The binder covers a patch of Nuclear transport factor 2 family protein where a helix rich in polar side chains meets an aromatic loop and the face of a sheet.

Target sequence: MITKQQSTNTQSLKEKAVSFLQLVASGKVREAYNNYIGPDFCHHNPYFRGDAEALMIAMEENAVKNPNKVLEVKRVIGEHDIVTVYSHIKQTPEELGVAVVHIFRFLNDQIVELWDIGQAIPENSPNENGMF

The starting minibinder has 63 residues, with a leading loop and two helices: VGAAPGPLYMSDEDMRDILRNAIRRVEESPDAGSPRGRRDLAAYRQPLAEFERQIAAKERRAQ

All structures and outcomes here come from a predictive model, not from measurement, and real binding may differ.

Problem: Binder Pro5, in the leading loop, rests on target Tyr47, while Arg25 in the first helix forms a salt bridge with target Glu61. What do P5L and R25Q do?

Solution: The variant ranks worse than the start, and the model cannot place it reliably. Losing the charge pair may contribute.

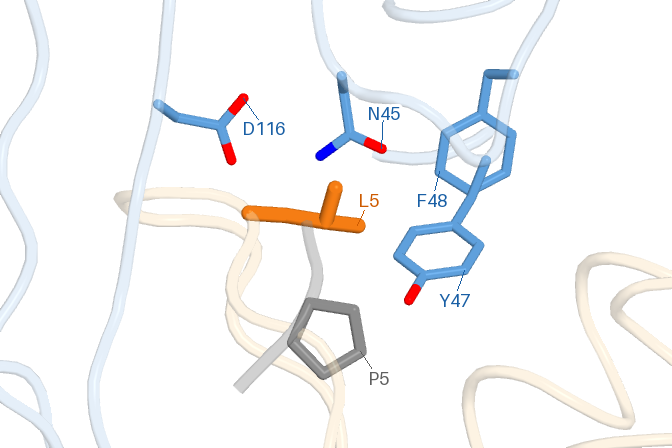
P5L laid onto the earlier pose, with the old side chain gray, the new one orange, and target Asn45, Tyr47, Phe48 and Asp116 blue. Here and below, any dashes link polar atoms that lie close in one sampled model; the discussion ignores those that don't recur across predictions.

Problem: Binder Ala4 has no steady partner, Pro7 lies against target Leu55 and Met59 with a backbone hydrogen bond to His102, and binder Pro47 meets target Tyr47. How do A4W, P7W and P47W fare?

Solution: Computed binding goes down. Trp4 grazes the target, Trp47 keeps target Tyr47, and Trp7 retains only target Met59. Binder Tyr44 also leaves target Phe48, suggesting that the added bulk disturbs the fit.

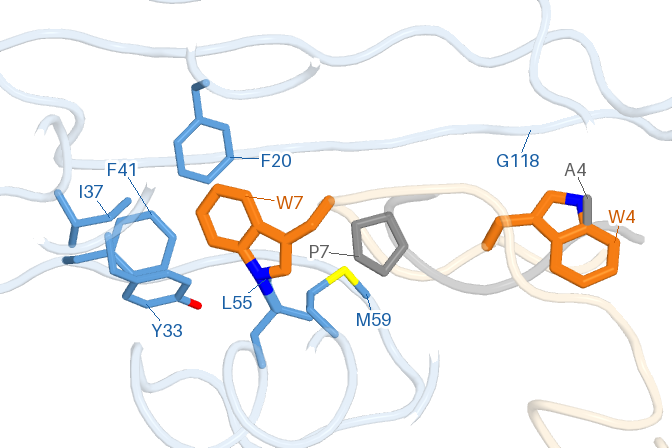
P7W and A4W, with target residues including Leu55, Met59 and Gly118.

Problem: Binder Gly6 brushes target Asn45 and Asp116. Its Asp14 pairs with target Lys65 and hydrogen-bonds to Asn66, and its Asp40 pairs with target Arg49. What follows from G6H, D14W and D40E?

Solution: The calculation strongly disfavors them and finds no dependable pose. Tryptophan cannot replace the salt bridge of Asp14, one plausible cause.

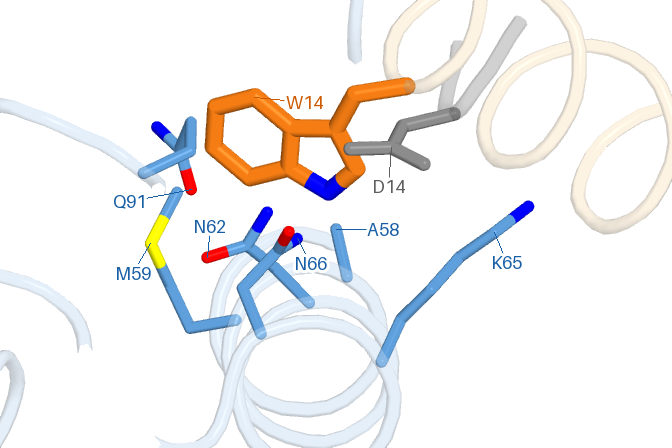
D14W, with target Asn62, Lys65 and Asn66.

Problem: A4W and D17A alter the binder's uninvolved Ala4 and its Asp17, which forms a salt bridge with target Lys65. How does this variant rank?

Solution: It ranks worse. Trp4 reaches target Tyr47 and binder Tyr44 gains a hydrogen bond to the target's Arg49 backbone, but Ala17 hardly meets Lys65. The lost charge pair may outweigh the gains.

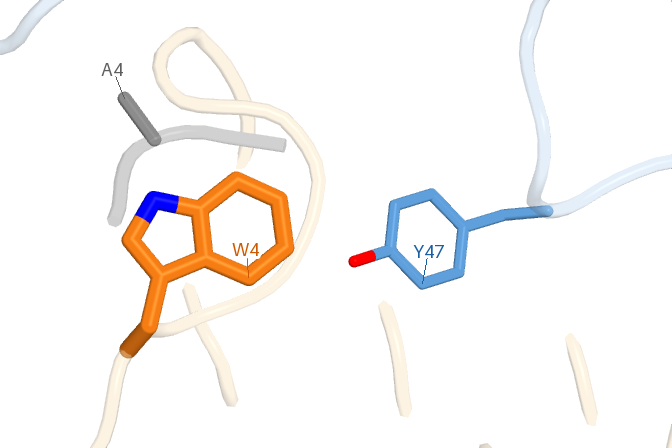
A4W beside target Tyr47, with the old binder laid onto the new pose.

Problem: What if A4Q, at the same free position, accompanies R25Q, which replaces the arginine paired with target Glu61?

Solution: By the model, binding is less likely. Gln4 finds no partner and Gln25 only skims target Ile57. Binder Asn21 gains a hydrogen bond to target Glu61, apparently a poor substitute for the salt bridge.

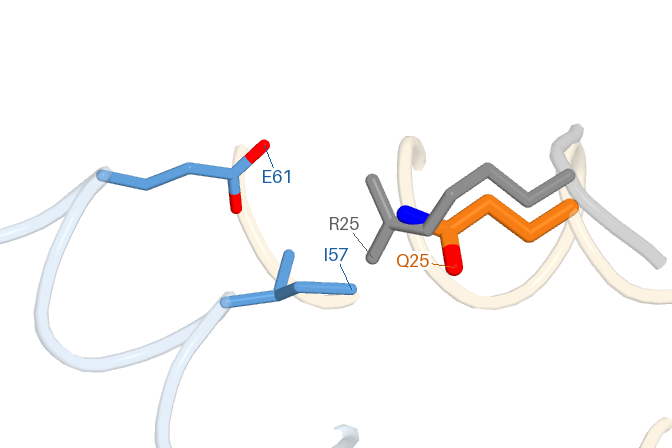
R25Q, with target Ile57 and Glu61.

Problem: Binder Tyr9 lies on target Ile89, Gln91 and Val98, Gly6 makes only glancing contact, and Asp14 holds target Lys65 and Asn66. What comes of G6Y, Y9M and D14N?

Solution: They are predicted to be deleterious. Tyr6 has no lasting contact, Met9 keeps target Ile89 and the backbone bond to Gln91, and both Met9 and Asn14 hydrogen-bond to target Asn62. Asn14 still touches Lys65, but its lack of charge may be costly.

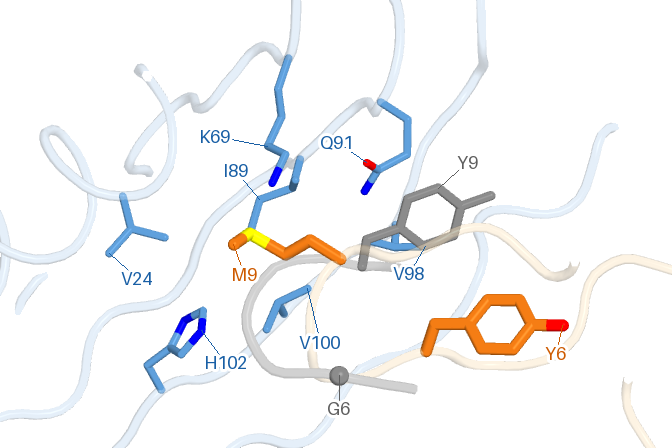
Y9M and G6Y, with target Ile89, Gln91 and Val98.

Problem: Binder Val1 has no steady contact, whereas Leu8 nestles against target Val24, Ala25 and Ile89. What happens with V1Q and L8H?

Solution: The variant ranks better and becomes the current lead. Gln1 stays free and His8 just brushes target Val98 and Gly118, but the binder shifts. Its Asn21 hydrogen-bonds to target Glu61, its Arg25 lies on target Ile57, and its Tyr44 bonds to the target's Arg49 backbone. The benefit may come from this reseating of the helices.

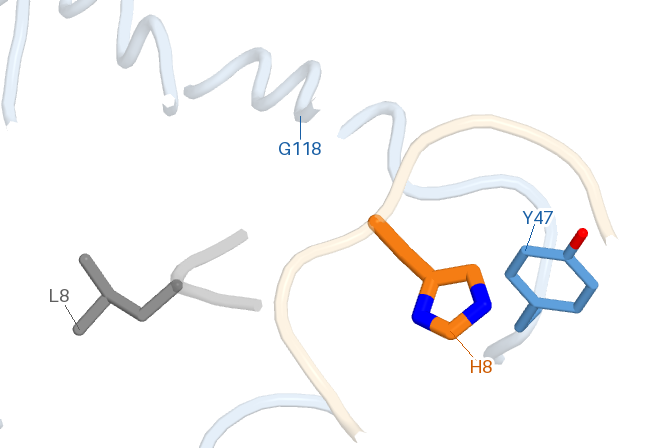
L8H, with target Tyr47 and Gly118 and the old binder laid onto the new pose.

Problem: In the current lead, Gly6 grazes target Tyr47, Pro7 grazes target Gly118, and Met10 leans on target Asn62. How do G6L, P7L and M10L compare?

Solution: Computed binding falls sharply. Leu6 has no partner, Leu7 skims target Ile117 and Gly118, and Leu10 keeps Asn62. These contacts explain little; glycine and proline may help shape the loop.

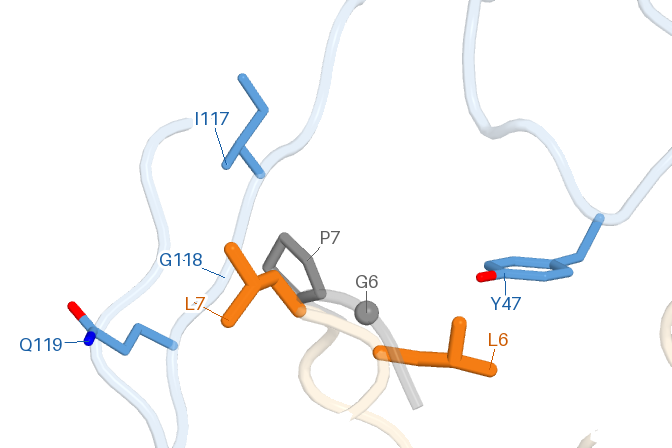
P7L and G6L, with target Tyr47, Ile117, Gly118 and Gln119.

Problem: Binder Ala3 and Ala56 lack steady contacts, and Pro5 now only brushes target Tyr47. What is the effect of A3T, P5N and A56R?

Solution: It is predicted to be neutral, and the current lead stays. None of the new residues engages the target, so probably little is at stake.

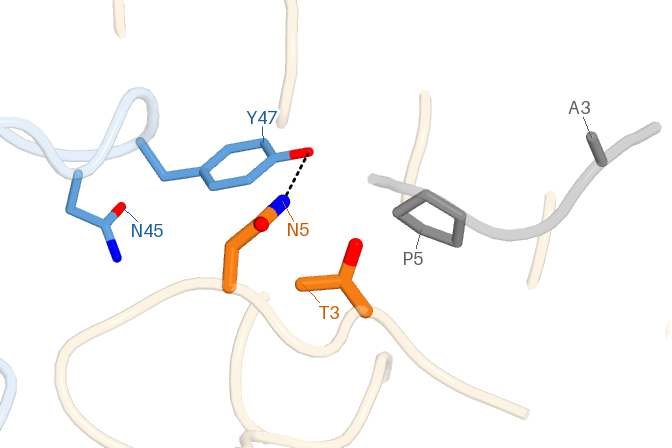
P5N and A3T, with target Asn45 and Tyr47 and the old binder laid onto the new pose.

Problem: Binder Asp17 pairs with target Lys65, Arg36 sits against the similarly charged target Arg49, and Phe51 rests on target Tyr47. What do D17A, R36F and F51W bring?

Solution: The variant ranks far worse, with no trustworthy pose. Any relief of repulsion may be outweighed by the missing salt bridge or the larger ring at position 51.

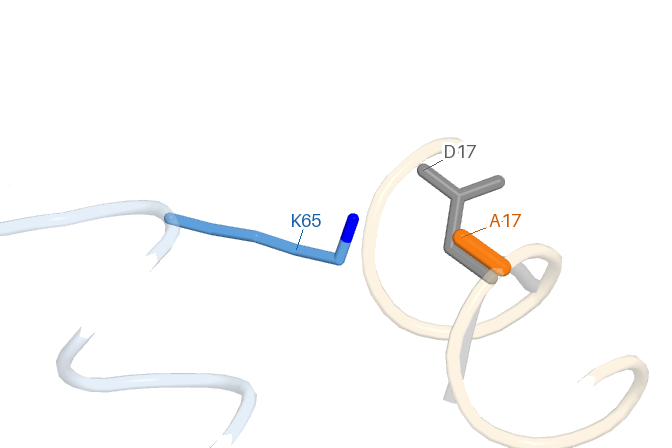
D17A, with target Lys65.

Problem: P5N and S11N replace binder Pro5, lightly touching target Tyr47, and Ser11, which has no regular partner. Where does this variant land?

Solution: It ranks about level and is not kept. Asn5 still grazes Tyr47 and Asn11 remains free, consistent with minor roles for both.

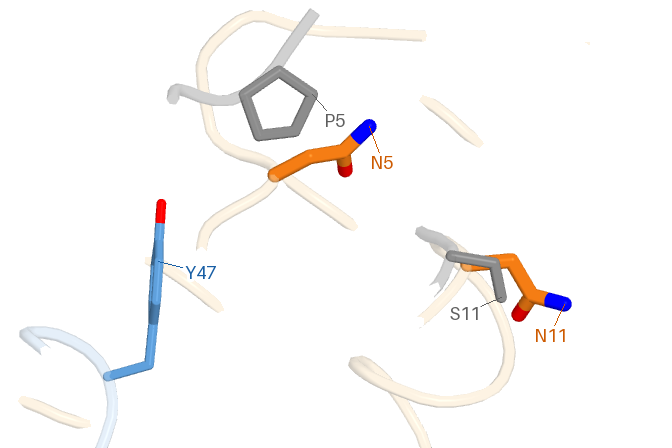
P5N and S11N, with target Tyr47.

Problem: In the binder's second helix, Pro47 meets target Tyr47, while Gln54 and Ala56 make no steady contact. How are P47N, Q54R and A56R received?

Solution: The calculation favors them, and all are carried forward. Asn47 keeps Tyr47, and neither arginine engages the target. The pose moves, bringing binder Val26 against target Arg49 and binder Asp31 into a salt bridge with it, while binder Leu19 leaves target Phe48. Removing a helical proline may allow this, though that mutation is not tested alone.

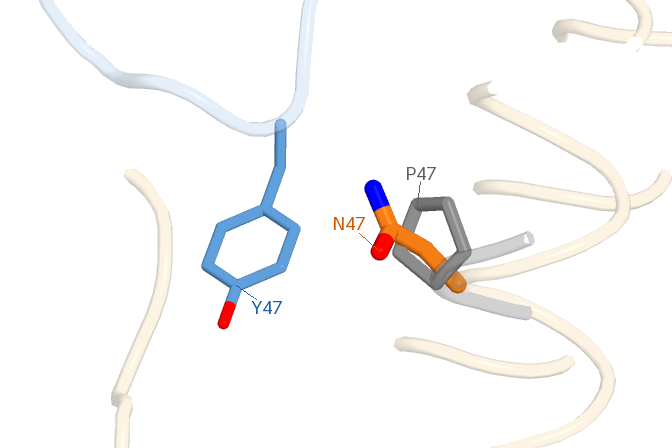
P47N, with target Tyr47.

Problem: Binder Pro5 again rests on target Tyr47, and Gly37 barely reaches target Arg49. Binder Tyr9 covers target Val98 and Val100, with a backbone bond to Gln91. What about P5N, Y9L and G37S?

Solution: Computed binding goes up, making this the current lead. Leu9 keeps the backbone bond and fits against target Val100 and Asp116, Ser37 hydrogen-bonds to target Arg49, and Asn5 is free. The binder shifts, and its Asp31 loses Arg49. The new hydroxyl or the smaller leucine could account for the gain.

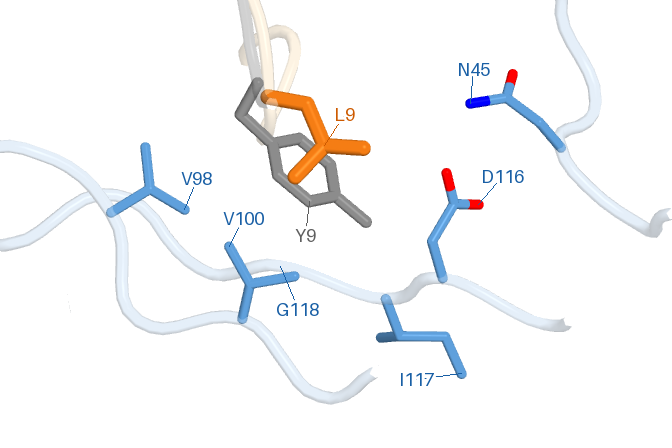
Y9L, with target Val98, Val100 and Asp116.

Problem: Binder Asp14 touches target Lys65 and hydrogen-bonds to Asn66. The binder's Ala32 is free, and its Asn47 meets target Tyr47. What results from D14T, A32P and N47D?

Solution: The model finds binding much less likely and settles on no firm pose. Branched, uncharged threonine may fit poorly in place of Asp14, but the other mutations could share the blame.

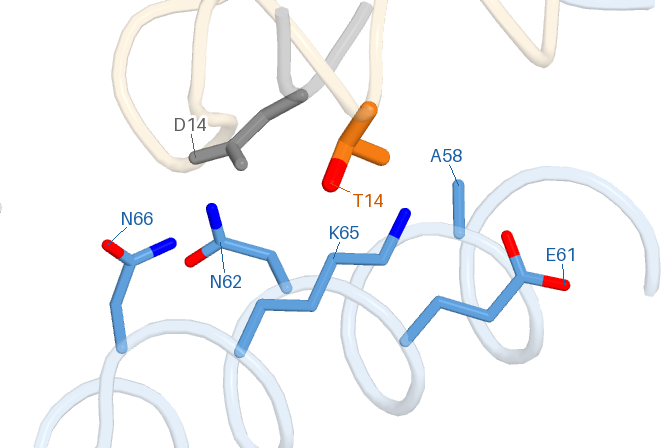
D14T, with target Asn62, Lys65 and Asn66.

Problem: D14T now comes with D40V and Y44F. Binder Asp14 holds target Lys65 and Asn66, Asp40 pairs with target Arg49, and Tyr44 lies on target Phe48 while bonding to the Arg49 backbone. How does this combination do?

Solution: It is predicted to be strongly deleterious and cannot be placed with confidence. Valine lacks the charge and phenylalanine the hydroxyl, so the hold on Arg49 probably suffers.

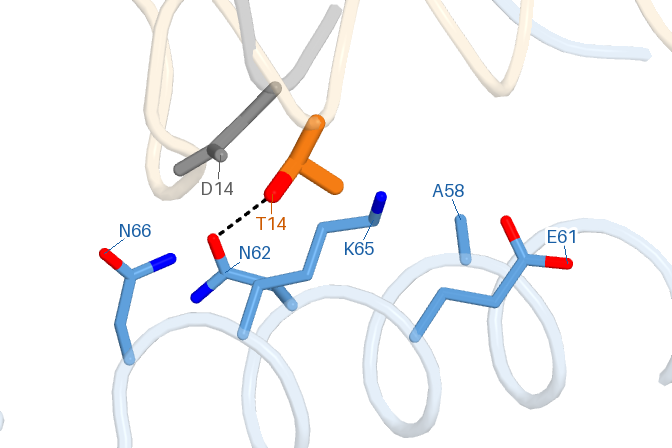
D14T, with target Ala58, Glu61, Asn62, Lys65 and Asn66.

Problem: Binder Ile18 sits among target Phe48, Ala58, Glu61 and Asn62. Binder Asp14 meets target Lys65 and Asn66, and binder Arg36 lies near target Arg49. What do D14N, I18V and R36N change?

Solution: The variant ranks far worse. Asn14 loses the bond to Asn66, Val18 keeps only Phe48 and Ala58, and Asn36 grazes Arg49. As the pose shifts, binder Met10 gains target Ala58, but Ser37 loses its bond to target Arg49. Thinner packing and lost hydrogen bonds are likely contributors.

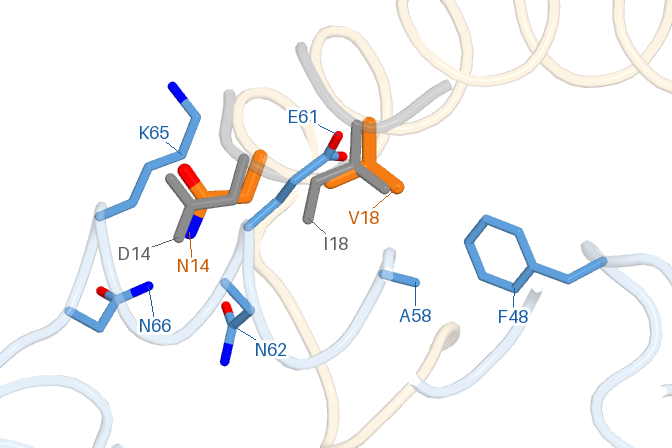
I18V and D14N, with target Phe48, Ala58, Glu61, Asn62, Lys65 and Asn66.

The best design carries V1Q, P5N, L8H, Y9L, G37S, P47N, Q54R and A56R. It ranks far better than the start, with a confidently predicted interface.

Final sequence: QGAANGPHLMSDEDMRDILRNAIRRVEESPDAGSPRSRRDLAAYRQNLAEFERRIRAKERRAQ

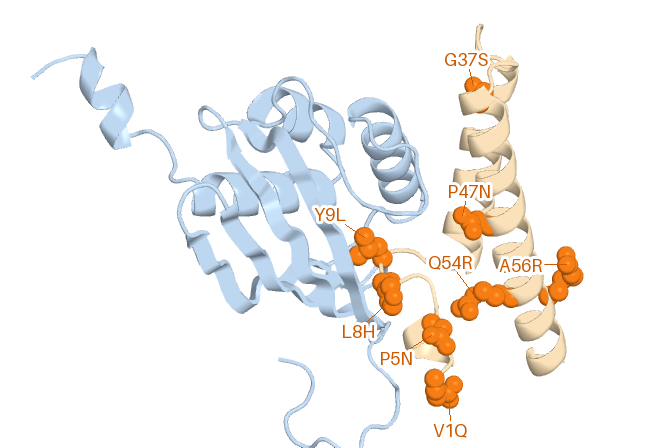
The final complex, with the target pale blue, the binder pale orange and side chains that differ from the start as orange spheres.

Since mutations always come in groups, the preferences of single positions are inferences. Along the target's helix, the predictions favor complementary charges around a hydrophobic center: binder Asp14 and Asp17 facing target Lys65, binder Asn21 and Arg25 facing target Glu61, and binder Ile18 filling the space between.

At the target's aromatic loop, they favor binder Met15, Tyr44 and Phe51 as cover for target Tyr47 and Phe48, with Asn47 alongside. Target Arg49 suits an acid at binder position 40, hydroxyls at 37 and 44, and a nonpolar contact at 26. On the sheet, binder Leu9 supplies hydrophobic packing and a backbone bond to target Gln91, while binder positions 5 and 8 accept polar residues.

The predictions disfavor variants that replace binder Asp14 or Asp40, neutralize Asp17 or Arg25, shrink Ile18, or put bulky side chains in place of Gly6 and Pro7.